Scientist: How does a binder cover a greasy patch that has charged groups all around it? This site, on a bacterial Roadblock/LAMTOR2 domain-containing protein, presents helices rich in leucine, isoleucine and valine, with acidic and basic side chains among them and strands alongside. The binder is a 65-residue minibinder.

The target sequence is: MTTGALKTKLFSISDNVRYVAIYTDDKLISGEKPSIENTSTSESDKYEELIVNPTLLKLVTQRGNIDCGGVEYVIIKYGSFFEFMMSIKNGHVSVRVESHSNIMEIAKNIQEIVKASGFYFDWP

The starting binder is: SIYLWRVDATATDRKGRVLSLTDEHPTDVDPSKVPVYEEFTVLVLDPNGEVALRIDVVVEYIGEQ

Structure prediction before any mutation:
Amino acid sequence: MTTGALKTKLFSISDNVRYVAIYTDDKLISGEKPSIENTSTSESDKYEELIVNPTLLKLVTQRGNIDCGGVEYVIIKYGSFFEFMMSIKNGHVSVRVESHSNIMEIAKNIQEIVKASGFYFDWP
Amino acid sequence: SIYLWRVDATATDRKGRVLSLTDEHPTDVDPSKVPVYEEFTVLVLDPNGEVALRIDVVVEYIGEQ
């Protein structure tokens, strides 16, 4: 599966998925809801996905490893949306979801898709 | 161009335990197009919607490499 195919599958989870970003192997692909043809990653997206989000994931991973059995994913409730993040091989996935959504159900679907994608850690 | 960015992040759990880290990111993120300094707080919630972790974040542009 390509990163483009993974992005498309993640958008298909719900109409409430507003944004998907996939960072792996020093490459970032991102997009807003597919009804808008947007083919380039904005500087704001790069700021979040290359600087902010990697540090947040690193910190919560270090914290989770102390006495919480690690971390599977992170959900942040921002004022305007939920942001789901999880680590993948050599990077991470970020998904922004509308505030009125059942975020736990969407998170389960995101996790299932990502784990089956071939981008999640080494598989047997 | 390669621009150097720094993120300082400090997590505090509900027992008051603290973990900090500093990351530096040499990236192509252009400091003329985004904030060069930003402070914010992230609240990580448990399944009941209560705060499990508070993360205080400082993002700062340091210079061009």

Colleague: Every structure and every verdict on binding here comes from computation, with no experimental measurement behind it. At the start, the binder lays its strands across the target's helices. Binder W5 and V7 meet target I51, while binder A11, L19, L21 and I55 surround target L59. Salt bridges join binder D13, R17, D23 and D28 to target R63, D67, K58 and K46, respectively.

Scientist: Call the best design so far the baseline. What does the first round, P47->E in a binder loop, do?

Colleague: It gives a far better predicted binder and becomes the baseline. Neither the proline nor the glutamate makes a lasting contact with the target. Elsewhere, binder D13 stops nestling against target R63 but keeps its salt bridge. Replacing proline frees the backbone, and glutamate adds a charge, but the contacts don't explain the gain.

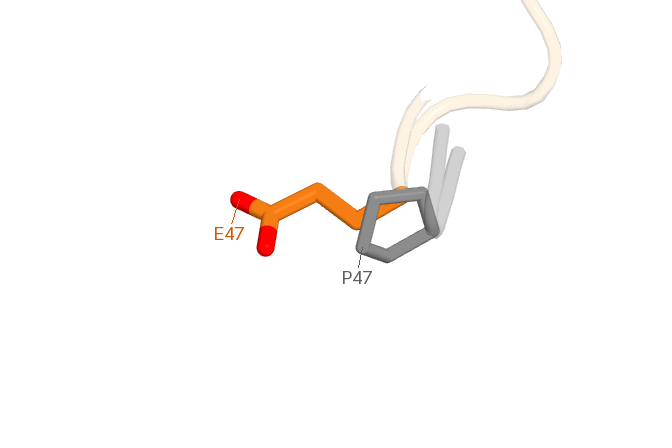
Binder P47->E has no target residue near enough to draw; close-ups show the old side chain in gray, the new one in orange and target residues in blue. The close-ups each come from a single predicted structure, whose polar contacts are dashed; only those that persist from model to model count as bonds in the text.

Scientist: What about A11->Y, in the binder's first strand?

Colleague: That is a far poorer predicted binder, so A11 stays. The alanine's methyl group rests against target L59, whereas the tyrosine variant has no reliable placement on the target. A plausible reading is that this spot lacks room for a large ring.

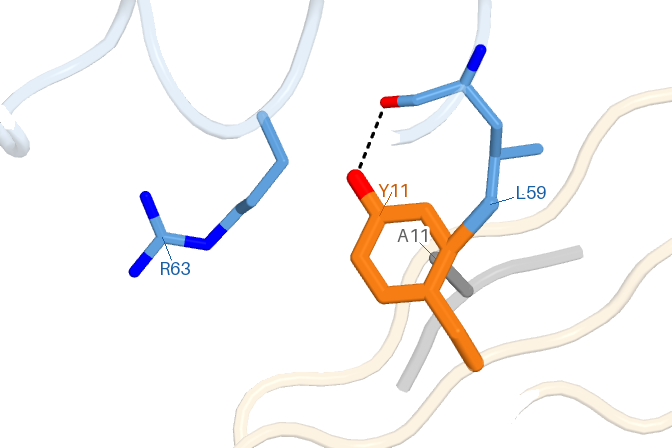
Binder A11->Y is shown with target L59 and R63.

Scientist: The next round pairs K33->E in a loop with L43->E in the third strand. How does it fare?

Colleague: Together they make a far better predicted binder, and both join the baseline. Binder position 33 lies against target E43 before and after. Binder L43 has no consistent partner, but its glutamate replacement forms a hydrogen bond between its own backbone and that of target K77. Binder V29 also gains target L50, while binder V42 loses target L56. The new bond suggests pairing between binder and target strands, though neither substitution is tested alone, so neither can take the credit.

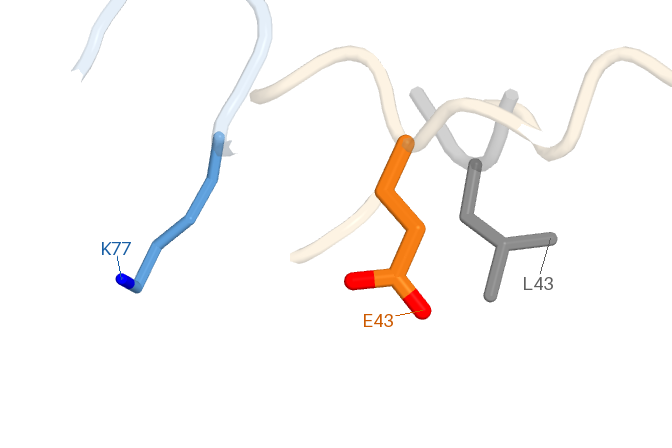
Binder L43->E is shown with target K77.

Scientist: And R17->K, in the second strand?

Colleague: Predicted binding is about the same, and the baseline keeps R17. Lysine, like arginine, forms a salt bridge with target D67 while sitting near the similarly charged target R63. The attraction and the possible repulsion both survive, which probably explains the tie.

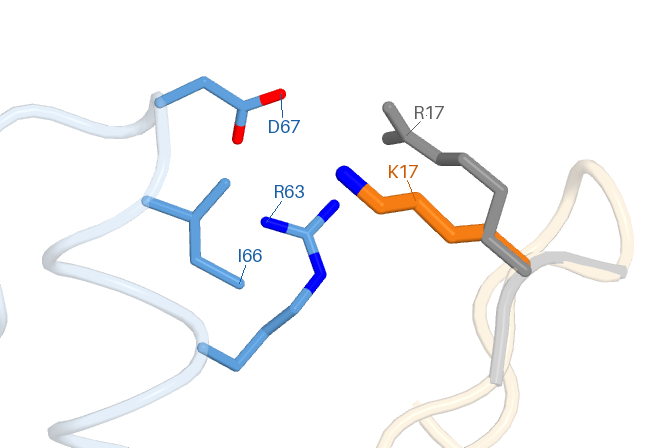
Binder R17->K is shown with target R63, I66 and D67.

Scientist: Suppose E47->P restores the loop's proline, alongside V58->K in the fourth strand?

Colleague: The result is neither a better nor a poorer predicted binder, so neither is kept. In this baseline, binder E47 only grazes target M104, as does the proline. Binder position 58 has no regular partner either way, and binder I55 loses its contact with target L59. Given the first round, the glutamate's benefit may depend on the surrounding sequence, or the lysine may offset its removal.

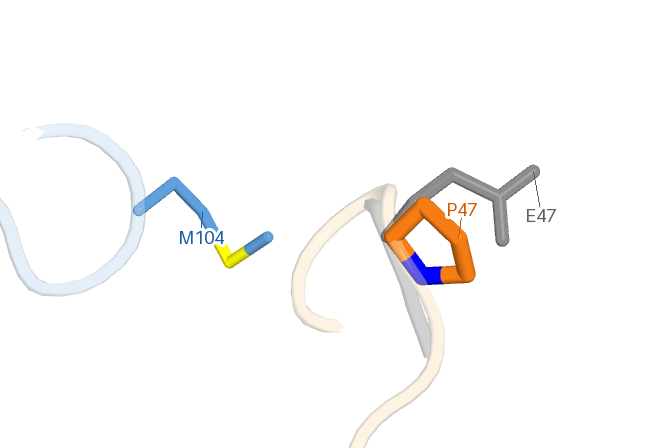
Binder E47->P is shown with target M104.

Scientist: Next door in that loop, what comes of D46->Y?

Colleague: A far poorer predicted binder, which is set aside. The aspartate brushes target M104, and the tyrosine finds no stable contact. Binder E47 gains contacts with target Y73 and M104, but binder E33 comes close to the like charge of target E43. The backbone bonds from binder E43 to target K77 and from binder L45 to target I75 also disappear, along with the packing between that leucine and isoleucine. I infer that the loop change disturbs the neighboring strand pairing.

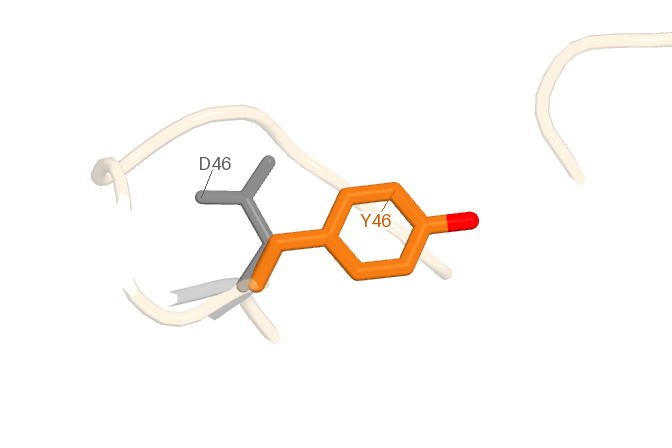
Binder D46->Y is shown with no target residue near enough to draw.

Scientist: How does the binder take E43->D, in its third strand?

Colleague: It is an equally good predicted binder, more or less, and the baseline stands. Aspartate is one methylene shorter but keeps the backbone bond to target K77. That fits a contact that doesn't rely on side-chain reach.

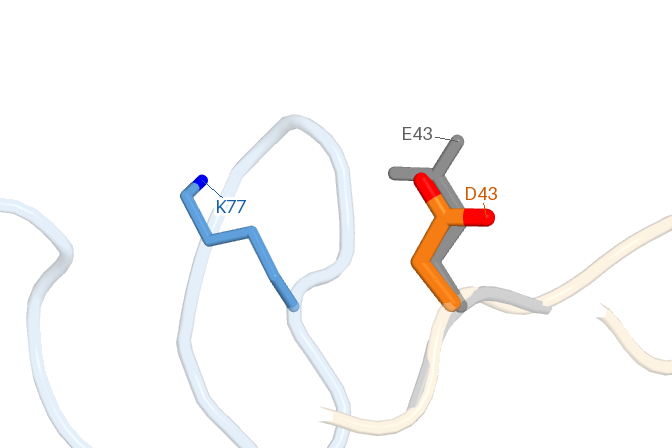
Binder E43->D is shown with target K77.

Scientist: What happens with T10->V, in the first strand?

Colleague: Predicted binding hardly moves, so T10 stays. Swapping a hydroxyl for a methyl keeps the branched shape, and either residue only skims target L59. Binder I55 loses its contact with that leucine, at no evident cost.

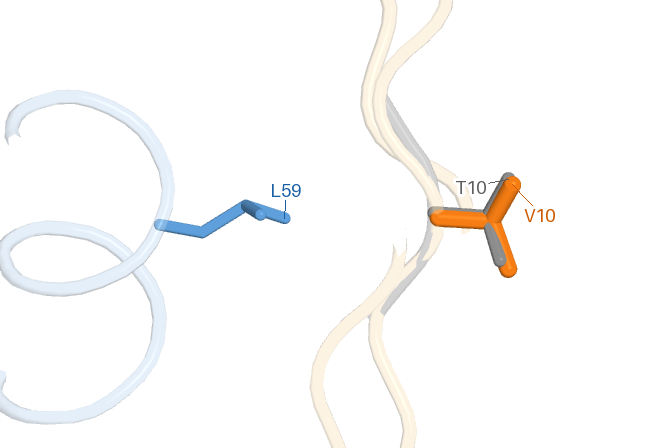
Binder T10->V is shown with target L59.

Scientist: And D13->Y in the first strand, combined with V34->L in a loop?

Colleague: This pair is a far poorer predicted binder and is dropped. Binder Y13 leans on target R63 but cannot replace the aspartate's salt bridge. Binder L34 keeps the valine's contacts with target E43 and Y47 and adds target S44. Binder R17 loses both its bridge to target D67 and its closeness to target R63; binder V7 loses target I51, while binder V42 gains target L56. The lost salt bridges are a plausible cause, but the substitutions can't be separated.

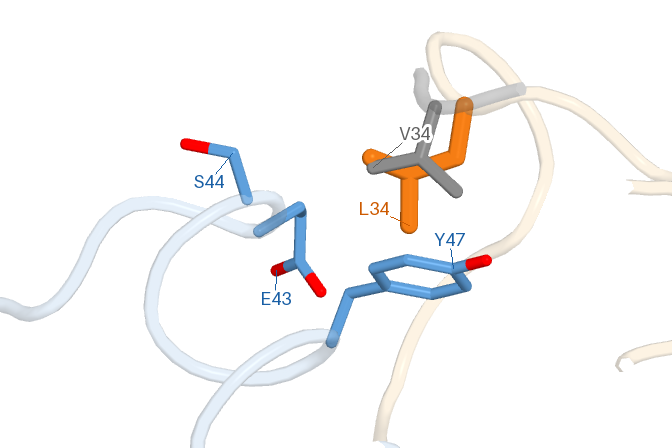
Binder V34->L is shown with target E43, S44 and Y47.

Scientist: Back in the binder's third strand, what does E43->H do?

Colleague: It makes a comparable predicted binder, and the glutamate remains. Histidine preserves the backbone bond to target K77, and binder L21 picks up target T55. Since glutamate, aspartate and histidine fare alike, a negative charge seems unnecessary here.

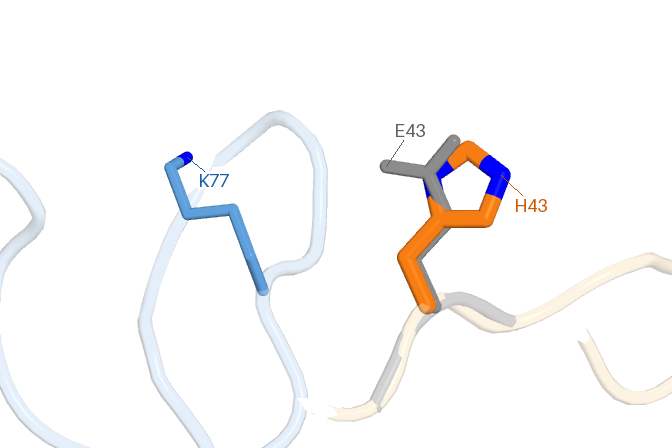
Binder E43->H is shown with target K77.

Scientist: What of W5->R in the first strand, with L45->F in the third?

Colleague: The predicted binder is far poorer, and neither substitution carries forward. In the baseline, binder W5 lies against target Y47 and I51, while binder L45 bonds to the backbone of target I75 and tucks among target I75, K77 and F82. The variant has no trustworthy bound arrangement, so its contacts can't be read. Arginine may put a charge on a nonpolar patch, phenylalanine may crowd the strand, or both.

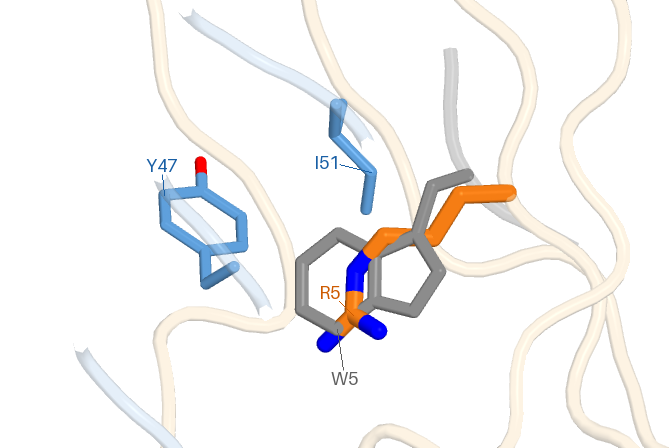
Binder W5->R is shown with target Y47 and I51.

Scientist: And W5->L by itself?

Colleague: Leucine yields a poorer predicted binder, so W5 stays. It still reaches target Y47 and I51, but binder V7 loses target I51, and binder D23 loses its hydrogen bond and packing with target T55. A broad, flat ring may support these neighboring contacts in a way the smaller, branched leucine cannot.

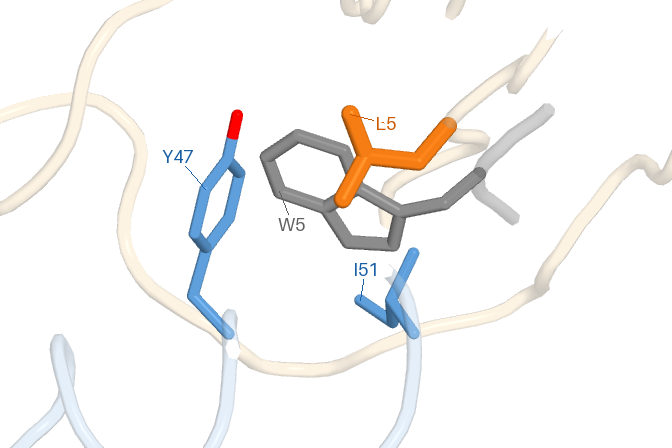
Binder W5->L is shown with target Y47 and I51.

Scientist: How about A11->V in the first strand, plus L45->E in the third?

Colleague: They produce a far poorer predicted binder, leaving the baseline as it is. Binder A11 normally meets target L59, and binder L45 meets target I75, K77 and F82, but this variant cannot be placed with any certainty. Valine adds bulk, and glutamate brings a charge into partly nonpolar surroundings, where shedding water is costly. Either could be responsible.

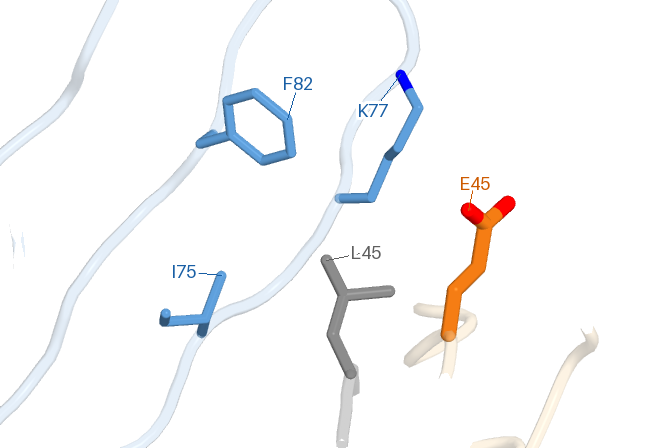
Binder L45->E, with the variant laid onto the earlier design's pose, is shown with target I75, K77 and F82.

Scientist: What follows from A11->L together with V59->M, in the binder's first and fourth strands?

Colleague: A far poorer predicted binder, so both are discarded. Each larger side chain touches more of the target: binder L11 adds target V60 and R63 to L59, and binder M59 adds target I51 and V52 to Y47. Binder V42 gains target L56 too. Yet binder V7 parts from target I51, and binder D23 from target T55. The extra bulk, at either position, may shift the sheet away from contacts it already has.

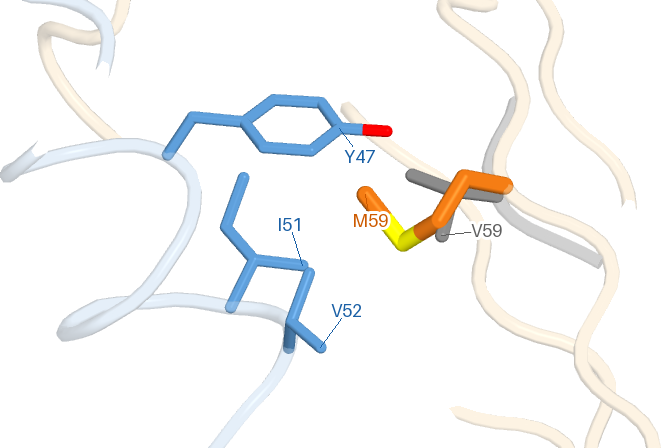
Binder V59->M is shown with target Y47, I51 and V52.

Scientist: Also in the fourth strand, what does L53->K do?

Colleague: With lysine, the design is a poorer predicted binder, and L53 is retained. The leucine fits against target V60 and R63, whereas lysine loses the valine and only glances off the arginine. Lost nonpolar contact is the likely cost, and a positive charge near target R63 may add to it.

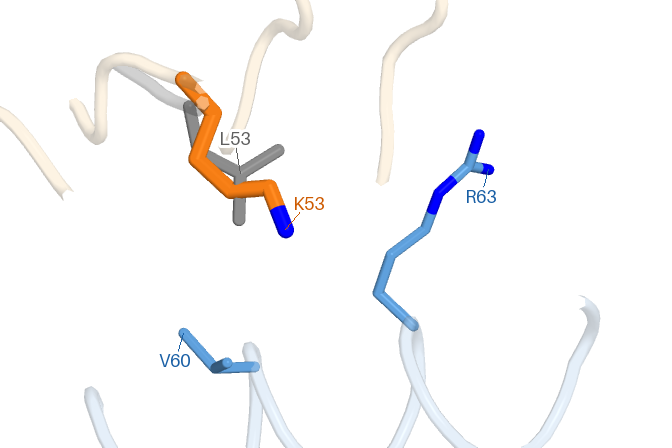
Binder L53->K is shown with target V60 and R63.

Scientist: Returning to the first strand, how does W5->F compare?

Colleague: As a predicted binder it is about level with the baseline, which keeps tryptophan. Phenylalanine still covers target Y47 and I51. Binder P35 and E38 gain packing against target Y47, and binder L21 against target T55. In exchange, binder D28 loses its bridge to target K46, and binder V29 and F40 lose target L50 and V52, respectively. Set beside leucine, this suggests that an aromatic ring suits the position.

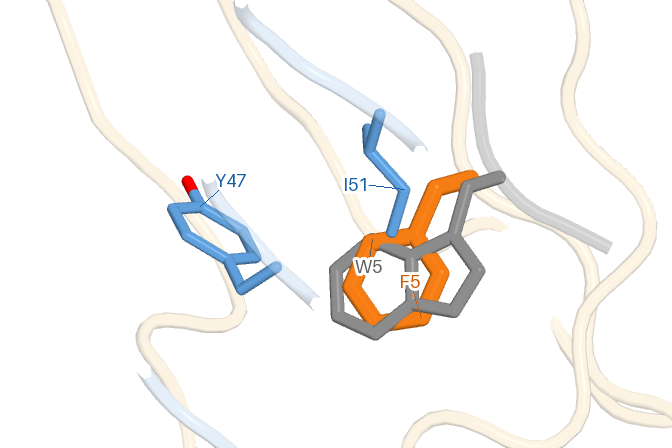
Binder W5->F is shown with target Y47 and I51.

Scientist: And L45->V, in the third strand?

Colleague: There is little change in predicted binding, so L45 stays. Valine gives up target K77 and F82 but keeps both the backbone bond and the packing with target I75, while binder E47 settles against target M104. Holding target I75 may matter more than the leucine's longer reach.

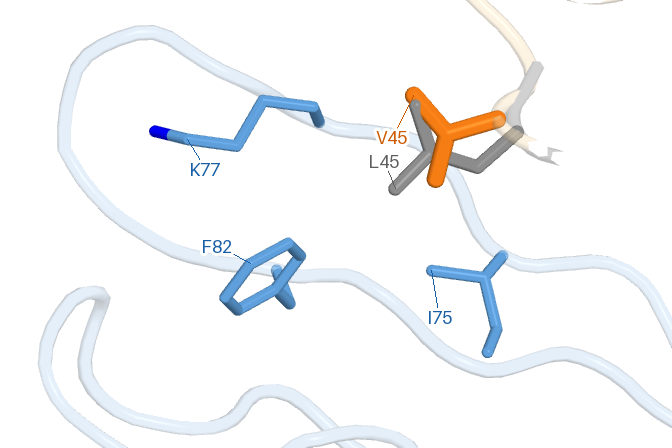
Binder L45->V is shown with target I75, K77 and F82.

Scientist: Which design comes out best overall?

Colleague: The one carrying P47->E, K33->E and L43->E. It is a far better predicted binder than the start, and its interface is modelled with confidence.

Its sequence is: SIYLWRVDATATDRKGRVLSLTDEHPTDVDPSEVPVYEEFTVEVLDENGEVALRIDVVVEYIGEQ

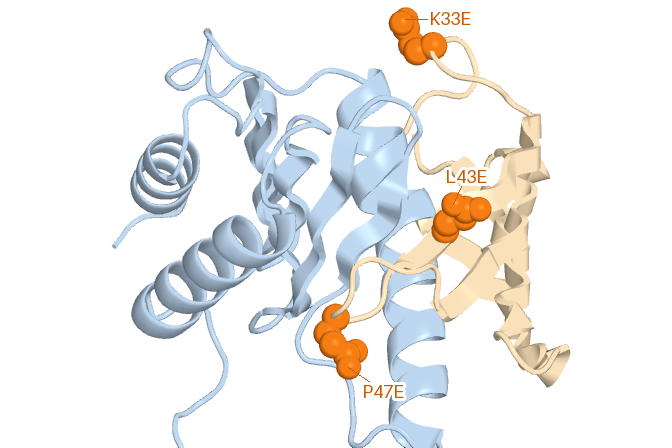
The whole final complex shows the target in pale blue and the binder in pale orange, with side chains that differ from the start as orange spheres.

Scientist: So what does this target want from a binder?

Colleague: The predictions favor a closely fitted nonpolar face over the target's helices. That means an aromatic ring at binder position 5 against target Y47 and I51, a small residue such as alanine at binder position 11 against target L59, and leucine rather than lysine at binder position 53 beside target V60 and R63. Around that face, they favor keeping binder D13 paired with target R63, arginine or lysine at binder position 17 for target D67, and binder D23 bonded to target T55, although the evidence for these polar contacts is indirect.

They also favor backbone pairing from binder positions 43 and 45 to target K77 and I75. Binder position 43 accepts glutamate, aspartate or histidine, position 45 accepts leucine or valine, and the adjoining D46 is best left in place.

The changes to avoid, on these predictions, are tyrosine at binder position 11 or 46 and loss of the ring at position 5. Charges or extra bulk on the nonpolar contacts also look risky, since a side chain can touch more of the target while the interface as a whole fares worse.